Mutating a nanobody against a DUF4440 domain-containing protein

The target is the DUF4440 domain-containing protein from Parapedobacter pyrenivorans.

Target sequence: MIVLTVVTMAMGCNTPNKAVVSEADVTAAVESFREVMLNPDQSAFEALFHEALTYGHSNGLVESQETCIASMVSGKFKFTGLTFSQQTIDIVGNTAIVRHELVGQTHDADKEPGEVHLKVMMVWVQDSGKLRLVARQAVKINS

Starting nanobody, numbered sequentially along its chain: DVQLQASGGGSVQAGGSLRLSCVASQNIDSFFSMGWYRQVPGSQRERVALIIDDGILYAGSVEGRFTISRDNAKNSIYLQMNNLKPEDSAVYYCRAFGSGDYWGQGTQVTVSS

All structures and binding effects described here are computed rather than measured.

Is a design with D to E at position 54 and I to V at position 56 predicted to bind less well than its parent, the starting nanobody? In the binder's CDR2, D54 forms a salt bridge with target K130, and the I56 backbone hydrogen bonds to target S43. No, it is predicted to bind better, and it becomes the parent. V56 keeps the backbone bond, while E54 has no steady target contact. The contacts do not explain the gain, and neither mutation can be credited alone.

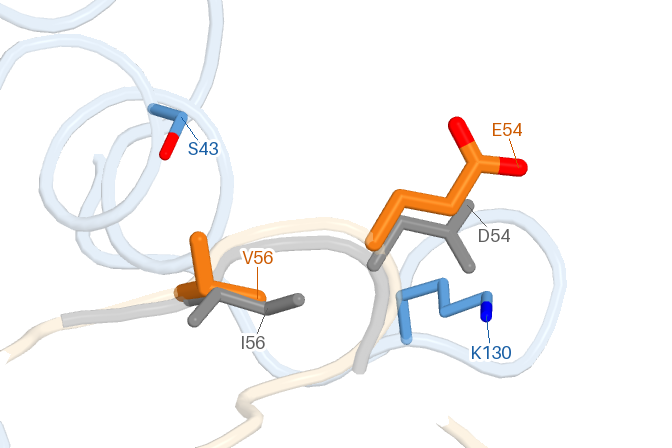
D to E at position 54 and I to V at position 56 near target S43 and K130, with old side chains gray, new ones orange and target residues blue. Only one of the repeated predictions is pictured each time, with dashes for its possible hydrogen bonds; the discussion ignores those that don't recur across predictions.

Do G to K at position 55 and V to L at position 56 improve predicted binding? Binder G55 lightly brushes target S43, A44 and A47, next to the V56 backbone bond to S43. No, predicted binding is far worse, and the parent stays. No reliable bound arrangement emerges. Lysine may not fit where glycine lies against the target helix, though the paired mutations leave the cause open.

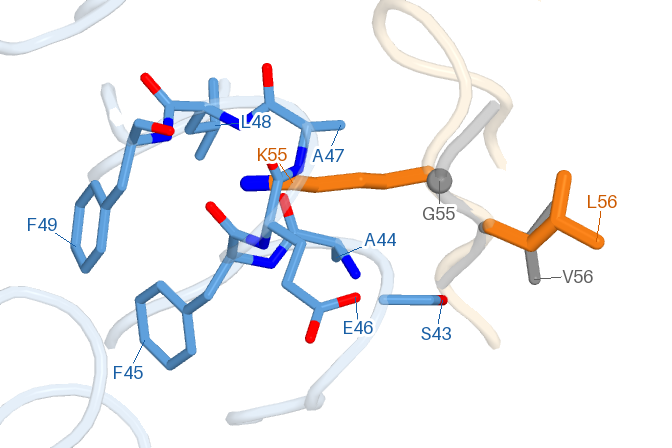
G to K at position 55 and V to L at position 56, overlaid on the parent's pose beside target residues S43 through F49.

Would L to T at position 57, replacing a CDR2 leucine that rests against target V36 and N39, be a step backward? No, it is a large predicted step forward, and this design becomes the parent. T57 hydrogen bonds to the backbone of target N39. Binder S33 gains a hydrogen bond to target S32, and binder R47 bonds to the target's E35 backbone and contacts N39, although binder I52 loses contact with S32. A small polar side chain probably suits this target loop because it can pair with backbone groups, which leucine's cannot.

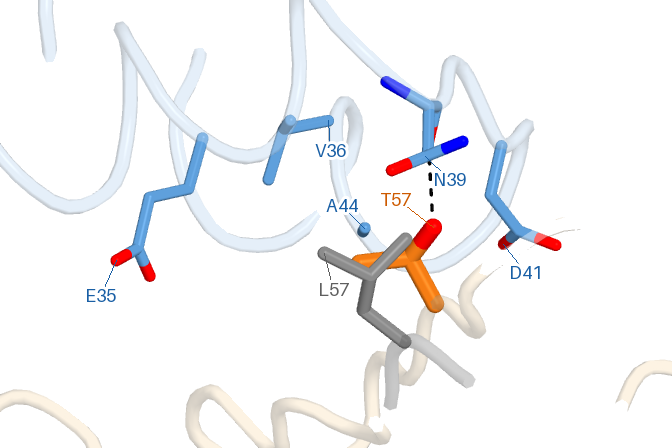
L to T at position 57, with target E35, V36, N39, D41 and A44.

Could S to T at position 33 with R to Y at position 95 boost predicted affinity? S33 in CDR1 hydrogen bonds to target S32, and R95 in CDR3 forms a salt bridge with target E35. No, the pair is expected to reduce binding sharply, and it is dropped. The binder cannot be placed with confidence. Tyrosine removes a positive charge and threonine adds a methyl group beside a hydrogen bond, so either could be responsible.

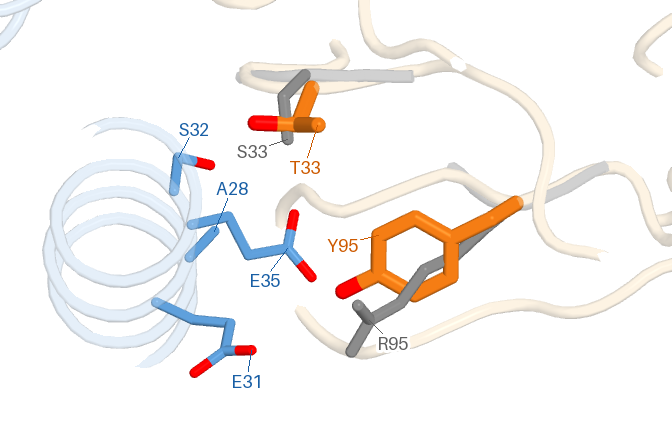
S to T at position 33 and R to Y at position 95, overlaid on the parent's pose near target A28, E31, S32 and E35.

Does F to L at position 97, where a CDR3 ring lies against target A28 and E31, give a design at least as good as the parent? Yes, it is predicted to surpass the parent, and it takes its place. L97 touches the same residues, and binder R95 gains a salt bridge with target E31, while binder R47 loses its bond to the E35 backbone and its packing against N39. The smaller side chain may make it easier for R95 and E31 to meet.

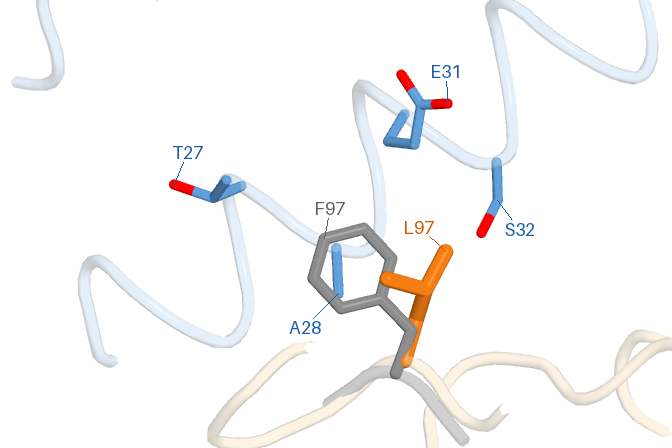
F to L at position 97, with target T27, A28, E31 and S32.

Does V to K at position 56, whose backbone bonds to target S43, weaken predicted binding? No, the design is predicted to bind about as well, and the parent is retained. K56 makes the same bond. Since that contact uses the main chain, the side chain's identity probably matters little to it.

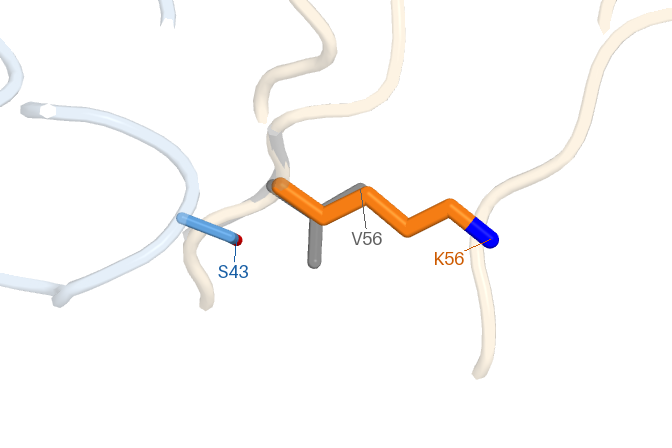
V to K at position 56, with target S43.

Does Y to F at position 58, a CDR2 residue that only grazes target N39, improve modelled binding? No, predicted binding stays about the same, and Y58 remains. F58 also grazes N39, and binder R47 regains its bond to the target's E35 backbone. The tyrosine hydroxyl appears to contribute little.

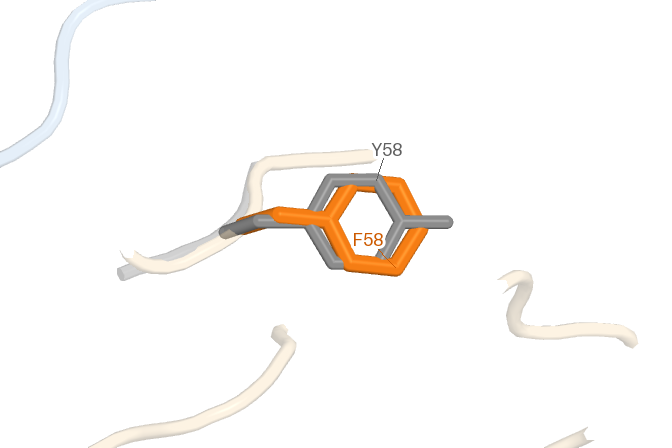
Y to F at position 58, with no target residue near enough to be drawn.

Would L to H at position 97, which sits against target A28 and E31, set the binder back? No, the prediction is more like standing still, and the parent keeps L97. Histidine holds both contacts, binder L50 and I52 come against target S32, and binder R47 bonds to the E35 backbone. Leucine and histidine are both smaller than phenylalanine, so size may count for more here than hydrophobicity.

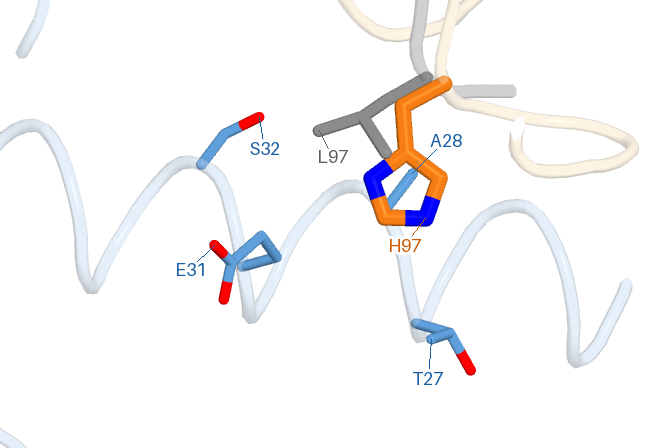
L to H at position 97, with target T27, A28, E31 and S32.

Could R to K at position 95, where arginine forms salt bridges with target E31 and E35, raise computed affinity? No, it is expected to reduce binding, so R95 stays. K95 makes neither bridge and only just reaches E35. Binder R47 gains contacts with target E35 and N39, while binder F32 loses target L131. Charge alone seems insufficient: arginine's longer reach and broad tip probably let it span both glutamates.

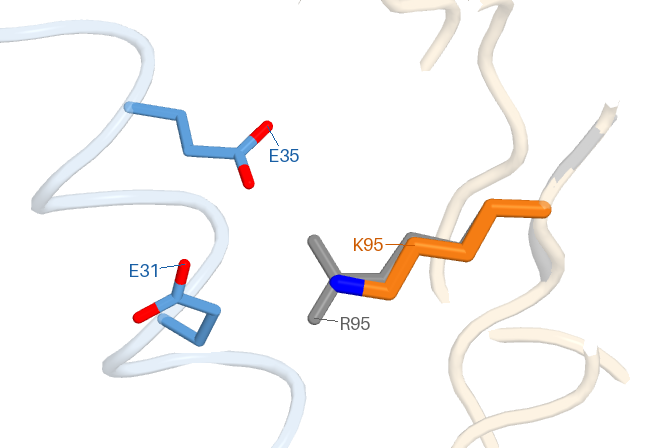
R to K at position 95, with target E31 and E35.

With the parent as the bar, does I to R at position 52 clear it? This CDR2 isoleucine nestles against target A47 and L48. No, the design falls far short in the prediction and is set aside. It yields no trustworthy complex. A long, charged side chain is probably a poor match for this hydrophobic patch on a target helix.

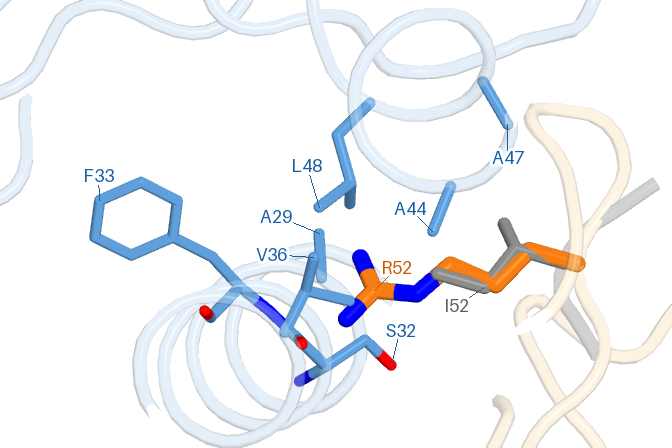
I to R at position 52, overlaid on the parent's pose near target S32, V36, A47 and L48.

Is a design with G to R at position 55 and G to T at position 98 expected to bind less well than the parent? Binder G55 skims target S43, A44 and A47, and G98 in CDR3 skims target A24, D25 and A28. Yes, predicted binding is far weaker, and both glycines stay. R55 forms a salt bridge with target E46 and contacts A47, but lies near the target's positively charged R132. T98 only brushes A24 and A28. The binder shifts, bringing its D101 near the like-charged target E31 and losing hydrogen bonds from S33 to target S32 and from T57 to target N39. Added bulk at either site may displace it, costing more than the new bridge returns.

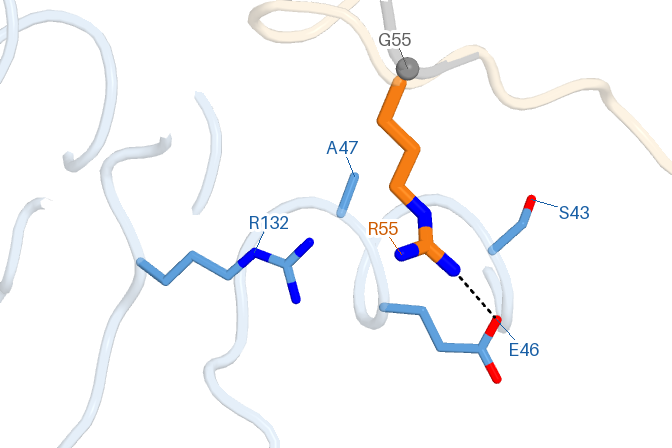
G to R at position 55, with the parent overlaid on the new pose near target S43, E46, A47 and R132.

Does I to N at position 52, the residue resting on target A47 and L48, strengthen predicted binding? No, computed binding is much worse, and the parent stands. No dependable bound structure is found. Asparagine is close to isoleucine in size but polar, which suggests that this patch needs a nonpolar partner.

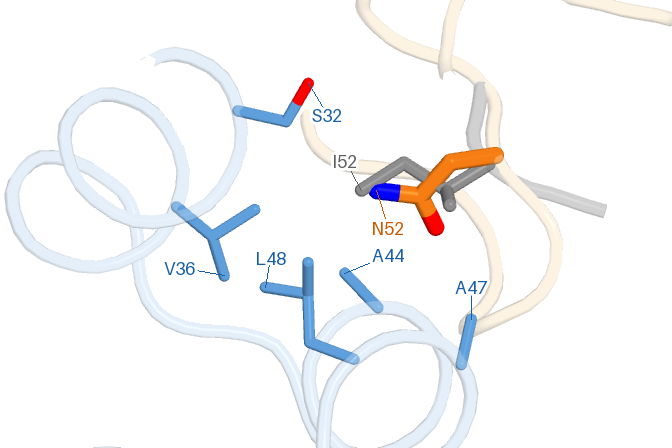
I to N at position 52, overlaid on the parent's pose near target S32, V36, A44, A47 and L48.

Would G to A at position 55, in faint contact with target S43, A44 and A47, be a step backward? Yes, predicted binding worsens greatly, and glycine is kept. A55 still brushes S43 and A47, and binder T57 gains contact with target D41, but binder R47 loses its hydrogen bond to N39 and binder F32 loses L131. Even a methyl group may be too much here, or the CDR2 turn may need backbone angles that only glycine adopts easily.

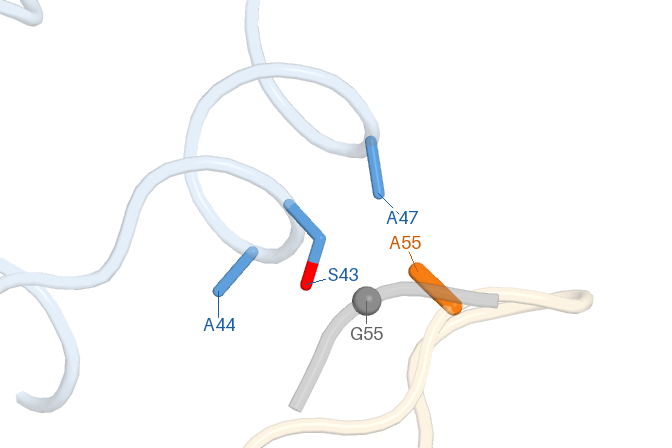
G to A at position 55, with target S43, A44 and A47.

Could G to F at position 55, the same glycine bordering target S43, A44 and A47, boost modelled affinity? No, it is expected to reduce binding severely, and the parent is unchanged. The ring settles on A47, but the binder moves. Its salt bridge to target K130 passes from D53 to E54, T57 bonds to target D41, R47 switches to the backbone of target N39, and S33 loses its bond to target S32. As with alanine, losing glycine seems to disturb contacts well beyond this position.

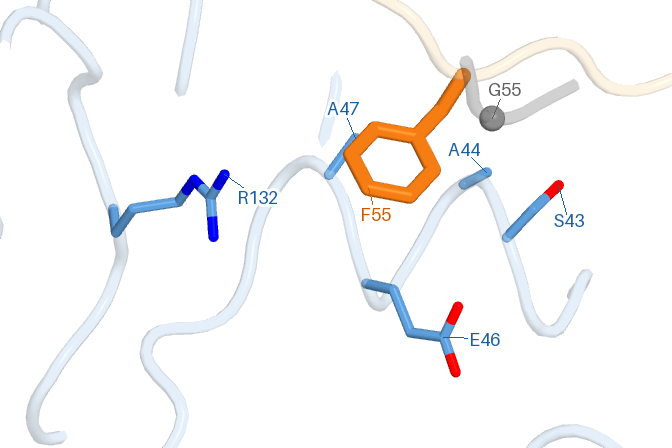
G to F at position 55, with target S43, A44, E46, A47 and R132.

Does a design with I to M at position 52 and A to H at position 59 at least match the parent? In CDR2, I52 contacts target A47 and L48, while A59 scarcely reaches target N39. No, it is predicted to fall far short, and neither mutation is kept. Its placement on the target is uncertain. Flexible methionine may fit less snugly than branched isoleucine, but the larger residue at position 59 could also be responsible.

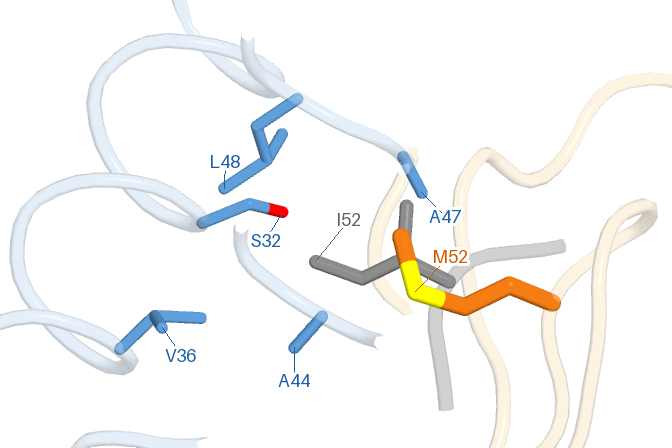
I to M at position 52, with target S32, V36, A44, A47 and L48.

Is S to G at position 33, where serine hydrogen bonds to target S32, predicted to make the nanobody bind less well? Yes, far less well by prediction, so S33 stays. No convincing bound arrangement appears. Glycine removes the hydroxyl and loosens the backbone, so the loss may reflect a missing bond, a less ordered CDR1, or both.

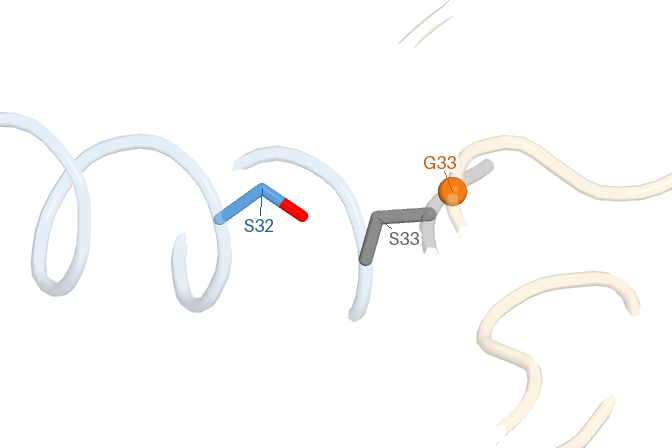
S to G at position 33, with target S32.

Does G to W at position 98, on the fringe of target A24, D25 and A28, improve computed binding? No, it is predicted to bind far worse and is not carried forward. Despite its size, W98 still only grazes those residues. Binder D53, T57 and R95 gain packing against target A47, N39 and E31 respectively, but the V56 backbone loses its bond to target S43. These changes do not readily explain so large a drop, and CDR3 may depend on glycine for its shape.

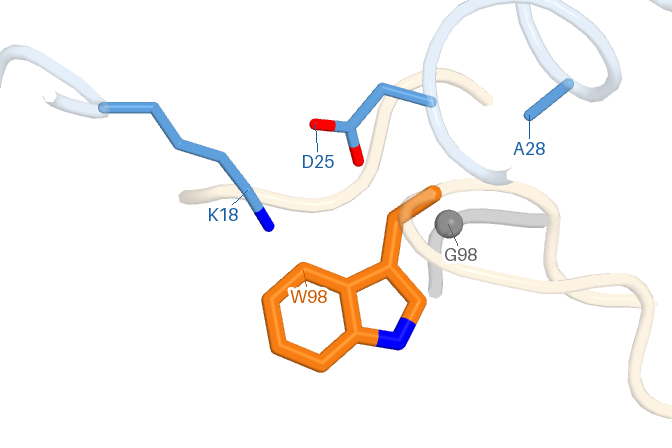
G to W at position 98, with target K18, D25 and A28.

Would F to W at position 32 be a setback? This CDR1 ring sits among target A28, A29, S32, L48 and L131. Yes, predicted binding worsens sharply, and F32 stays. Of those contacts, W32 keeps only A28 and L131, and binder L97 also loses A28. The larger ring probably cannot settle into the space that phenylalanine fills.

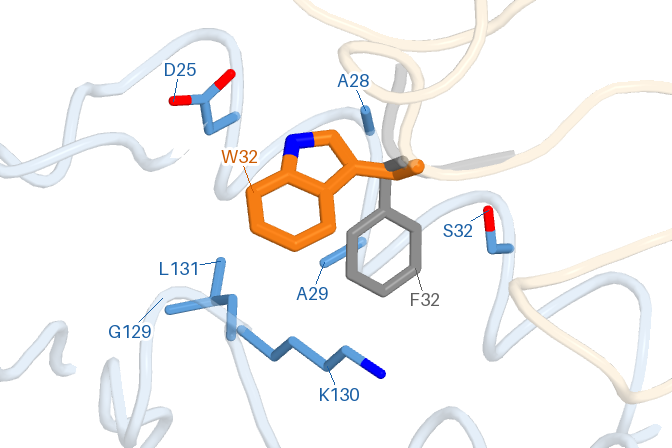
F to W at position 32, with target residues including A28, A29, S32 and L131.

The best design overall carries D to E at position 54, I to V at position 56, L to T at position 57 and F to L at position 97. It is predicted to bind far better than the starting nanobody, and its interface is modelled with confidence.

Final sequence: DVQLQASGGGSVQAGGSLRLSCVASQNIDSFFSMGWYRQVPGSQRERVALIIDEGVTYAGSVEGRFTISRDNAKNSIYLQMNNLKPEDSAVYYCRALGSGDYWGQGTQVTVSS

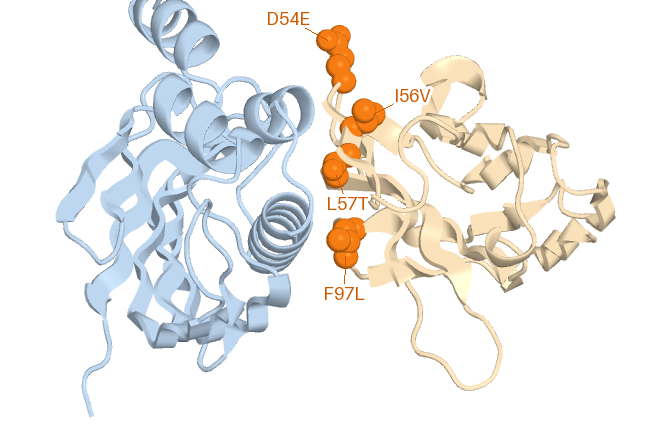
The whole final complex, with the target pale blue, the binder pale orange and side chains that differ from the start as orange spheres.

Against this target, the predictions favor closely fitted hydrophobic side chains: binder F32 against target A28, A29, L48 and L131, and binder I52 against target A47 and L48. At position 97, a medium-sized leucine or histidine suits target A28 and E31.

Around these, they favor specific polar partners. Arginine at position 95 bridges target E31 and E35, serine at 33 bonds to target S32, and threonine at 57 bonds to the backbone of target N39. Framework Y37 and R47 engage target E35 and N39, and binder D53 pairs with target K130, although no design tests those three positions.

Lysine at position 56 and phenylalanine at 58 are tolerated without predicted gain. The predictions argue against replacing glycine at 55, adding bulk at 32 or 98, placing a polar or charged residue at 52, removing the serine side chain at 33, or exchanging arginine for lysine at 95.